# Substitutions in a minibinder against an Armatimonas DinB-like protein

The target was a DinB-like domain-containing protein from Armatimonas.

Target sequence: MTRQQRHWQAIEQQKTEVLRRLEALTPTQAQQGDWSAAQVAYHLMRAEELLPAPPDGSSTRRKPVFYVGCALLRAAVSIPSKAREEPRGDLPLSELKARWAASRETLQATLATAAPGERVAQHPVFGALDAESYLRMLEAHLTYHLKRWPA

Starting binder sequence: LRTVRARLKAPVFEKPDGSLWIRVKADDGNVLAVADMRDRYTPEEIAEGKKKGYAYLEIDVEVDD

Folding the sequences together gives this model.
């Protein structure tokens, strides 16, 4: 199994776990810290809607900042974000599921046709990401939020 | 995959509520991470960091992936 395939399996399992946690929550259990669980899930889904970018024919290279950034995410060291930039999480769960599934289906189609090293996403800090790098970043990002889940 | 232990020098800053935090920056000035020192440091390490203006953050970095 390739590294790309392992990352894909990981983010599928992580998405399932996020949705399972949401379905298990009562409204009063949702808020600890800055975001509710629903807001966290919305943020994760929206990142996957926004970061994909059309291939531009150029080869991508991982920047050194990519390795440190993914390590900081996996260690659950807080990432500065405009954390209040995200809409509040009042999206119905069924709509969240449908949009996240649609985004994952689109990504899977992109991965099936992407050339090695071809850009599939654009990250504001990490820059252009090929398929393996993007999936690794998604796994790190999901790991971060699962470790810091509002309880 | 290889894992190396990185030791990042991170400036300490104080939020308006008095809590002490660290900030990790990239060379281009982008802030990569911030963290509440209470989550990662002993009270003694926090006091040392406040006095020095920085603390070290140790993380495992996967390379050659």
């Amino acid at each position: 199994m390739t590294r790309q395939q392992r990352h894909w399996q990981a983010i599928e399992q992580q998405k399932t776990e996020v949705l399972r946690r949401l379905e298990a929550l009562t409204p009063t259990q949702a808020q600890q810290g800055d975001w509710s669980a629903a807001q966290v899930a919305y943020h994760l889904m929206r990142a996957e809607e926004l970061l994909p970018a059309p291939p531009d024919g150029s080869s991508t290279r991982r920047k050194p900042v990519f390795y440190v950034g993914c390590a900081l995410l996996r260690a659950a060291v807080s990432i500065p974000s405009k954390a209040r930039e995200e809409p509040r999480g009042d999206l119905p769960l069924s709509e969240l599921k449908a949009r996240w599934a649609a985004s994952r289906e689109t990504l899977q189609a992109t991965l099936a046709t992407a050339a090695p090293g071809e850009r599939v996403a654009q990250h504001p800090v990490f820059g252009a990401l090929d398929a393996e790098s993007y999936l690794r970043m998604l796994e790190a990002h999901l790991t971060y939020h699962l470790k810091r889940w509002p309880a | 995959l290889r894992t190396v232990r990185a030791r990042l020098k991170a400036p300490v800053f104080e939020k308006p509520d008095g809590s002490l935090w660290i900030r990790v920056k990239a060379d281009d000035g982008n802030v990569l991470a911030v963290a509440d020192m209470r989550d990662r440091y002993t009270p003694e390490e926090i006091a040392e960091g406040k006095k020095k203006g920085y603390a070290y953050l140790e993380i495992d970095v996967e390379v050659d992936d």

Every structure and binding outcome here was predicted, and none was measured.

## Trial 1: Isoleucine in place of Val63

Val63, on the binder's fourth strand, only grazed target Tyr67. With isoleucine there, the complex was predicted to be about as tight as with the starting design, which remained the current lead. Isoleucine brushed target Tyr67 and Arg136 without settling against either, so its extra carbon probably buried little.

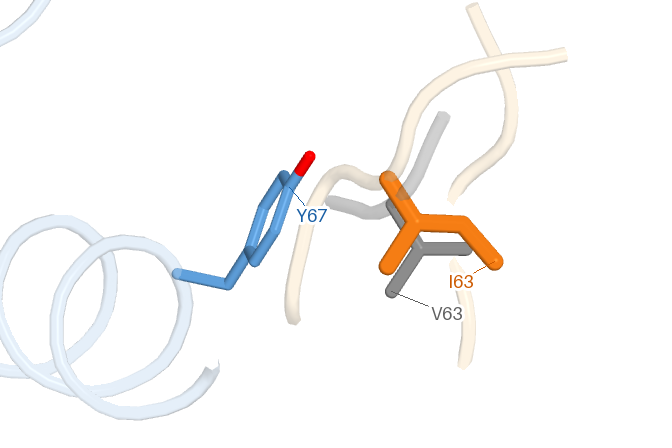
Isoleucine in place of Val63 near target Tyr67, with the old side chain gray, the new one orange and target residues blue. Here and below, any dashes link polar atoms that lie close in one sampled model; a bond that most other predictions lack is treated as absent in the text.

## Trial 2: Tryptophan in place of Ala33, tyrosine in place of Asp39

Binder Ala33, on the third strand, lay against target Leu72 and Val77, while the loop residue Asp39 just reached target Arg148. The prediction for tryptophan and tyrosine together was a probable impairment, and neither was kept.

The tryptophan spread across target Gly69, Leu72, Ser78, Ile79, Pro80 and Phe126, and the tyrosine leaned on Arg148. Although neighbouring residues also gained contacts, binder Leu32 lost target Val65 and Leu72, and binder Ile59 lost target Ala71. The added bulk may have displaced packing that mattered more.

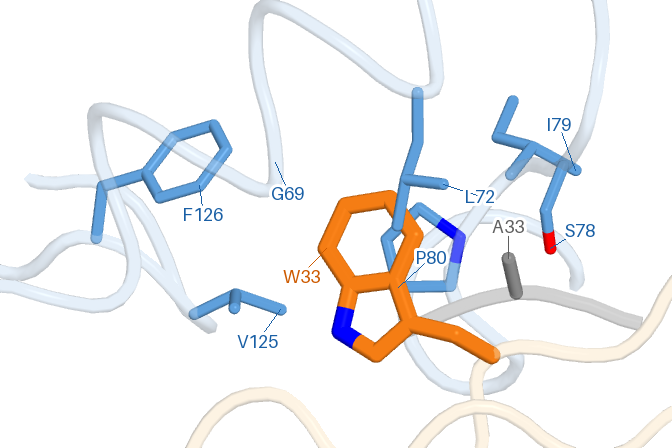
Tryptophan in place of Ala33, with target Gly69, Leu72, Ser78, Ile79, Pro80, Val125 and Phe126.

## Trial 3: Glycine in place of Leu8, glutamate in place of Val61

On the binder's first strand, Leu8 skimmed target Val68 and Leu72; on the fourth, Val61 rested on target Tyr67 and Ala71. With both substitutions, engagement was expected to be severely impaired, and they were dropped. The binder could not be placed reliably. Glycine may have weakened its strand, and glutamate would put a charge against a largely nonpolar patch.

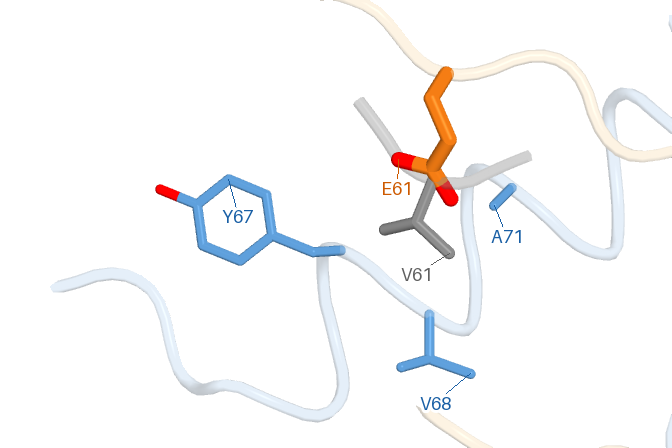
Glutamate in place of Val61, with target Tyr67, Val68 and Ala71.

## Trial 4: Glutamate in place of Pro11, leucine in place of Ala26

Binder Pro11, on the first strand, had no consistent target contact, and Ala26, in a loop, lightly touched target Val65. The variant's predicted affinity came out ahead, and it became the current lead.

Local contacts did not explain this, since Glu11 found no steady partner and Leu26 still only grazed Val65. Elsewhere, binder Val34 settled on target Pro80 and binder Asp39 formed a salt bridge with target Arg148, while binder Ala33 lost target Val77. Removing proline may have regularized the strand, but the substitutions were not tested separately.

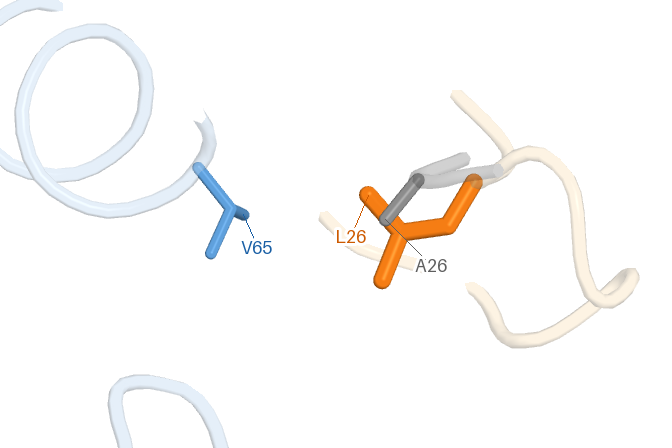
Leucine in place of Ala26, with target Val65.

## Trial 5: Methionine in place of Leu26, phenylalanine in place of Leu57

Binder Leu26 sat at the edge of target Val65, and Leu57, on the fourth strand, pressed against target Val77. Methionine and phenylalanine together were estimated to diminish binding, so both leucines stayed.

Met26 lay more fully on Val65, and Phe57 reached target Leu72 as well as Val77. However, the salt bridge from binder Asp39 disappeared, as did a hydrogen bond from binder Arg40 to the backbone of target Ala75. The extra nonpolar contact apparently did not repay those losses.

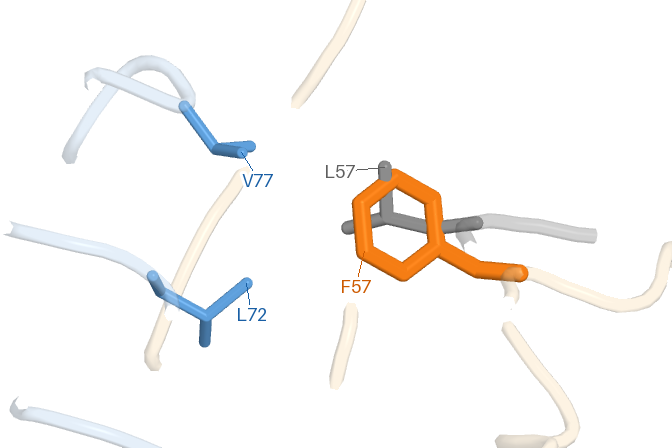
Phenylalanine in place of Leu57, with target Leu72 and Val77.

## Trial 6: Glutamine in place of Leu57, methionine in place of Glu62

Both positions lay on the binder's fourth strand, where Leu57 covered target Val77 and the backbone of Glu62 hydrogen-bonded to target Arg136. The computed verdict was much worse binding, and the pair was set aside. No dependable arrangement of the complex emerged. Glutamine may have been too polar for Val77, and losing glutamate may have removed an attraction to nearby target arginines.

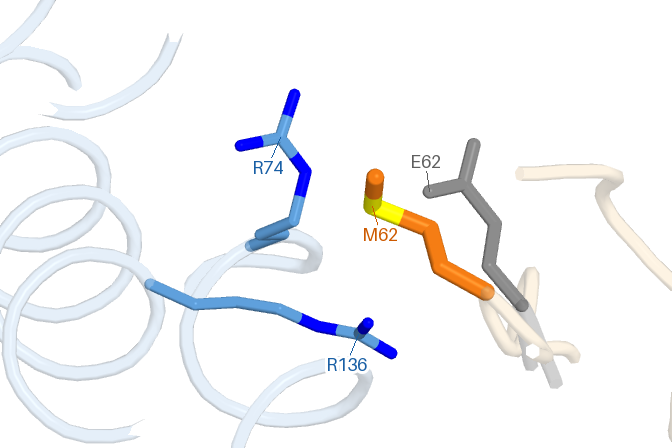
Methionine in place of Glu62, with target Arg74 and Arg136.

## Trial 7: Serine in place of Ala33

In the current lead, the methyl group of Ala33 sat against target Leu72. The complex bearing serine was predicted to be far looser, and alanine was retained.

Serine made only glancing contact with target Leu72, Val77, Ser78 and Ile79, and binder Val34 came off target Pro80. A hydroxyl probably paid too much to shed water in these nonpolar surroundings. Together with the tryptophan variant, this suggested a site suited to something both small and nonpolar.

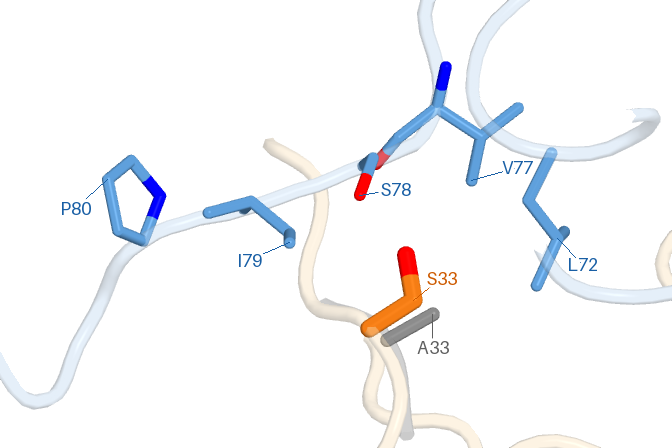
Serine in place of Ala33, with target Leu72 and Val77 through Pro80.

## Trial 8: Isoleucine in place of Leu1, arginine in place of Glu62

The binder's N-terminal Leu1 lay along target Arg3, and Glu62 held target Arg136 through its backbone. The prediction for this pair was a large impairment, and it was discarded.

Ile1 had no lasting target contact. The new arginine kept the backbone bond but came close to the like charge of target Arg74, and binder Asp64 lost its salt bridge to target Arg62 and its packing against target Tyr67. Repulsion was a plausible cause, though the N-terminal change may have contributed.

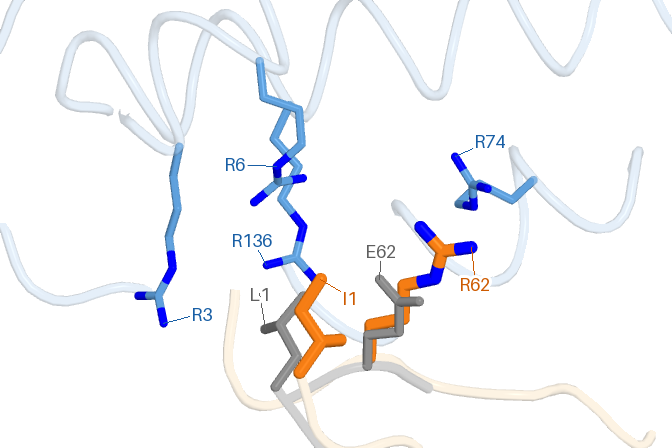
Arginine in place of Glu62 and isoleucine in place of Leu1, with target Arg3, Arg6, Arg74 and Arg136.

## Trial 9: Histidine in place of Arg40

From a binder loop, Arg40 hydrogen-bonded to the backbone of target Ala75. With histidine there, engagement was expected to be enhanced, and the substitution joined the current lead.

His40 bonded to the backbone of target Ala76 instead, while binder Leu8 closed onto target Leu72 and binder Ala35 onto target Val77. The shorter side chain may have let the surfaces sit closer while preserving a polar anchor.

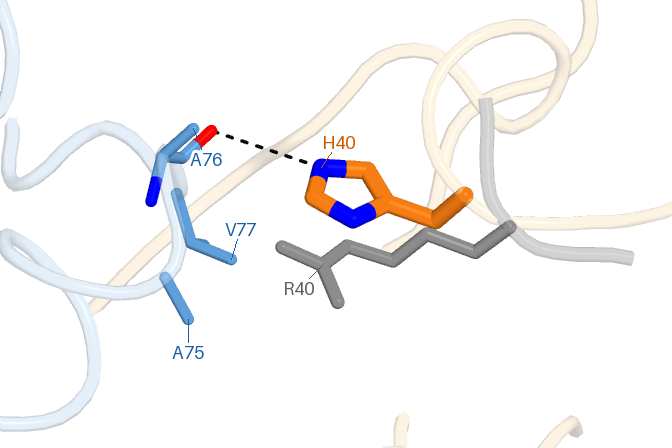
Histidine in place of Arg40, with target Ala75, Ala76 and Val77.

## Trial 10: Tyrosine in place of Phe13, isoleucine in place of Val24

Neither Phe13, on the binder's first strand, nor Val24, on its second, touched the target consistently. In predicted affinity the variant came out ahead of the current lead, and both substitutions were carried forward.

Ile24 reached target Leu72, and binder Ile59 rested on target Ala71, while Tyr13 had no stable partner. Isoleucine's extra carbon may have filled a gap, although an indirect effect of tyrosine could not be excluded.

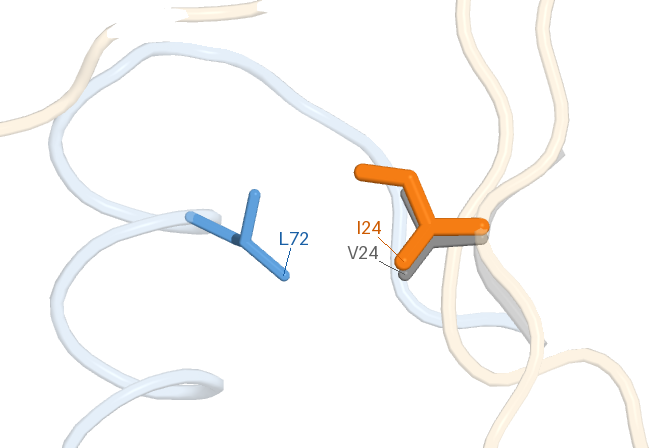
Isoleucine in place of Val24, with target Leu72.

## Trial 11: Threonine in place of Val34, tyrosine in place of Ala35

On the binder's third strand, Val34 paired backbone to backbone with target Ser78 and leaned on target Pro80, while Ala35 met target Val77. The substitutions were estimated to diminish binding sharply and were not kept. The complex was too uncertain to read contacts from. Tyrosine may have crowded the backbone pairing, or threonine's hydroxyl may have suited Pro80 poorly.

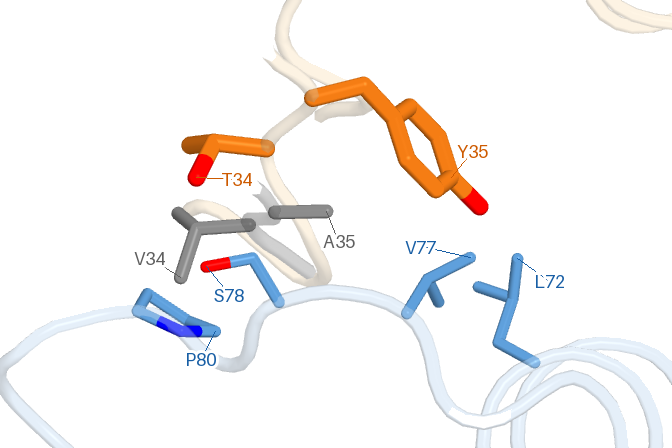
Threonine in place of Val34 and tyrosine in place of Ala35, with target Leu72, Val77, Ser78 and Pro80.

## Trial 12: Asparagine in place of Leu26, isoleucine in place of Val34

Binder Leu26 brushed target Val65, and Val34 engaged target Ser78 and Pro80. The modelled verdict was greatly worsened binding, leaving the current lead unchanged. Ile34 kept valine's contacts and Asn26 lost only a marginal one, so the contacts did not explain so large a drop.

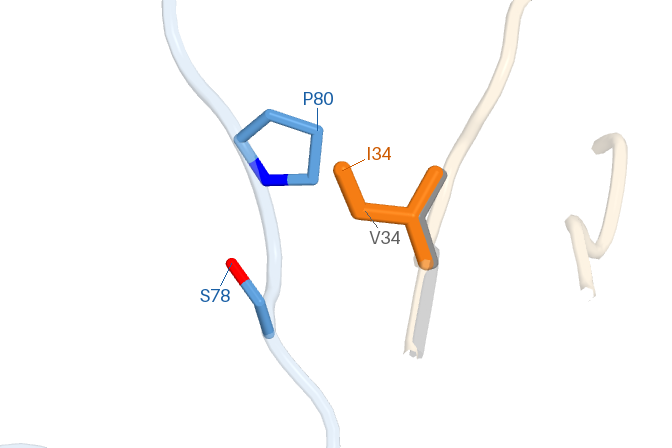
Isoleucine in place of Val34, with target Ser78 and Pro80.

## Trial 13: Phenylalanine in place of Ile59

Ile59, on the binder's fourth strand, fitted against Ala71 and Leu72 of a target helix. The complex with phenylalanine was predicted to be looser, and isoleucine stayed. The ring kept those partners and added target Val68, so lost contacts were not the explanation. A flat ring may simply have matched this surface less well than a branched chain.

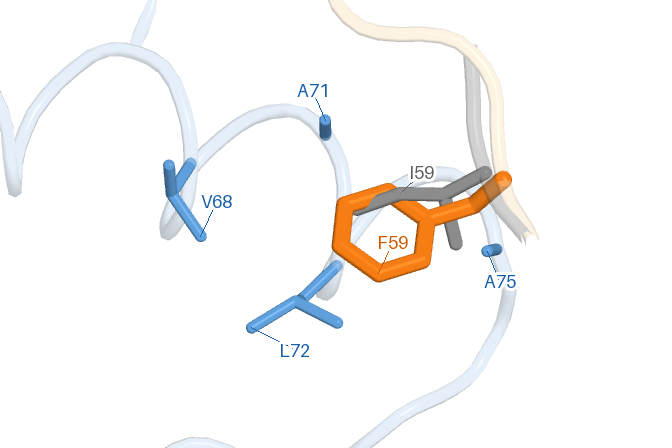
Phenylalanine in place of Ile59, with target Val68, Ala71, Leu72 and Ala75.

## Trial 14: Methionine in place of Leu32, glutamine in place of Ile59

Leu32, on the binder's third strand, spanned target Val65 and Leu72, while Ile59 covered target Ala71 and Leu72. A large impairment was predicted for the pair, and neither was adopted.

Met32 kept Val65 but traded Leu72 for target Val68, and Gln59 merely skimmed the helix. Binder Leu8 and Val61 also picked up Val68, and the backbone of binder Asp64 bonded to target Tyr67. These gains apparently could not replace close nonpolar packing around Leu72.

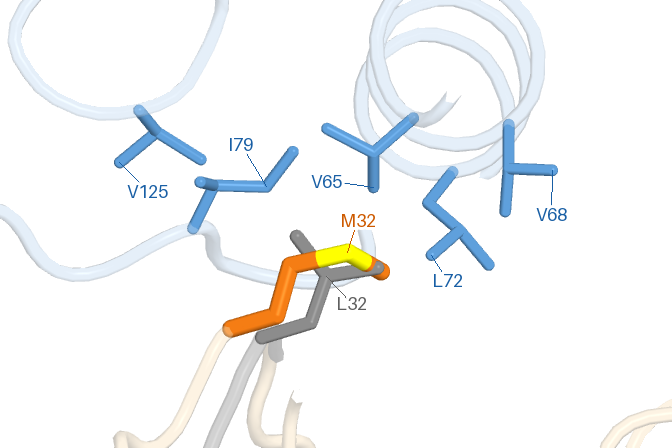
Methionine in place of Leu32, with target Val65, Val68, Leu72, Ile79 and Val125.

## Trial 15: Tryptophan in place of Asp64

In the binder's C-terminal tail, Asp64 formed salt bridges with target Arg3 and Arg62, and both hydrogen-bonded to and lay against target Tyr67. With tryptophan, engagement was expected to be badly impaired, so aspartate remained.

The indole lay against target Arg3, Tyr67 and Arg136, but the polar bonds were gone, and binder Leu1 lost Arg3. Ring packing was probably a poor exchange for a negative charge among arginines.

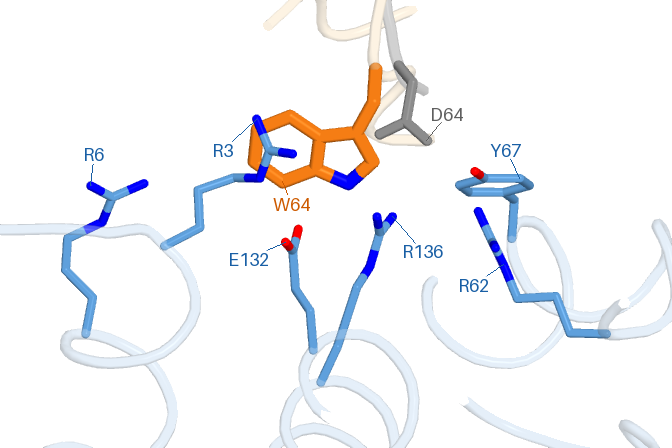
Tryptophan in place of Asp64, with target Arg3, Arg6, Arg62, Tyr67, Glu132 and Arg136.

## Trial 16: Glutamate in place of Ile24, phenylalanine in place of Asp64

Binder Ile24 touched target Leu72, and Asp64 linked target Arg3, Arg62 and Tyr67. This variant's predicted affinity came out far behind, and it was dropped. No trustworthy binding geometry was found. Adding a charge beside Leu72 and removing one from the arginines could each have been costly.

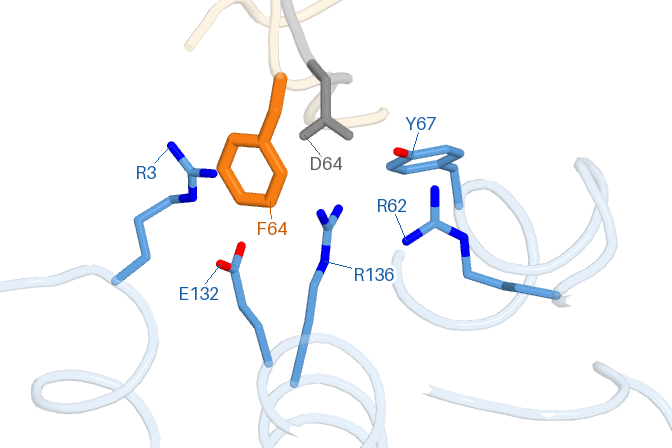
Phenylalanine in place of Asp64, with target Arg3, Arg62, Tyr67, Glu132 and Arg136.

## Trial 17: Glutamate in place of Asp64

Binder Asp64 still held target Arg3, Arg62 and Tyr67. Glutamate was estimated to leave binding essentially unchanged, and the current lead stood. It reproduced aspartate's interactions, though it approached the like charge of target Glu132. The carboxylate therefore seemed to matter more than the length of the side chain.

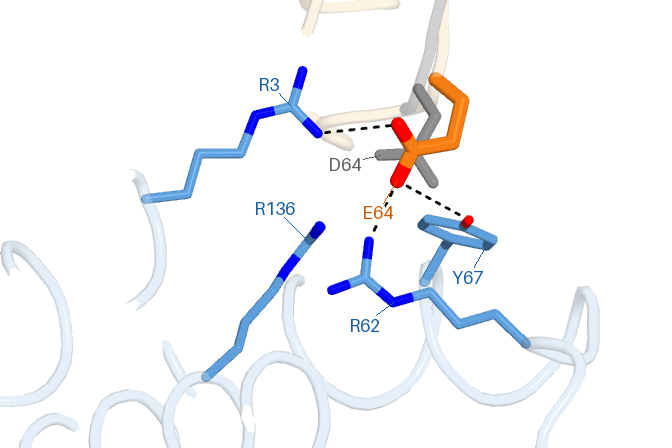
Glutamate in place of Asp64, with target Arg3, Arg62, Tyr67 and Arg136.

## The resulting design

The best design came from trial 10. It carried glutamate in place of Pro11, tyrosine in place of Phe13, isoleucine in place of Val24, leucine in place of Ala26 and histidine in place of Arg40. It was predicted to bind far better than the starting design, with a confidently modelled interface.

Final binder sequence: LRTVRARLKAEVYEKPDGSLWIRIKLDDGNVLAVADMRDHYTPEEIAEGKKKGYAYLEIDVEVDD

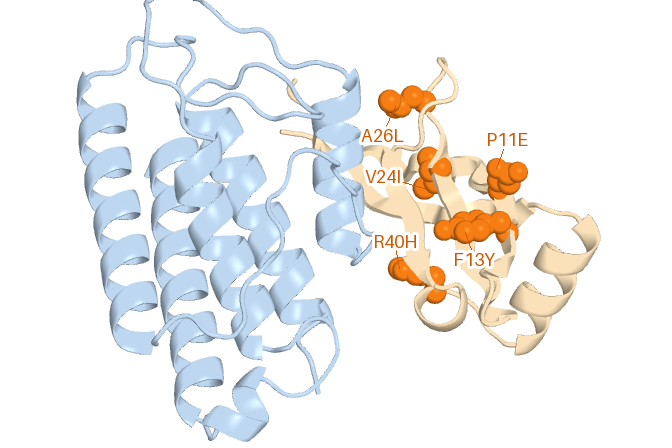
The whole final complex, with the target pale blue, the binder pale orange and side chains that differ from the start as orange spheres.

## What the target wanted from a binder

The predictions favored aliphatic side chains against the target helix around Leu72, supplied by binder Leu8, Ile24, Leu32 and Ile59, with Val61 covering target Tyr67 and Ala71. Beside the adjoining target loop, they favored alanines at binder positions 33 and 35, flanking a Val34 that paired with the backbone of target Ser78 and rested on Pro80. Variants that put polar groups or aromatic rings into this region fared worse, even when they added contacts, although many carried a second substitution.

Around that core, the predictions favored histidine over arginine at binder position 40, bonded to the target backbone, and either aspartate or glutamate at position 64, facing target Arg3, Arg62 and Tyr67. The best design also kept Asp39 against target Arg148 and Glu62 near target Arg74 and Arg136, though neither was varied alone. The changes to avoid were removing or reversing these negative charges, crowding the backbone pairing and loosening the nonpolar cover over target Leu72.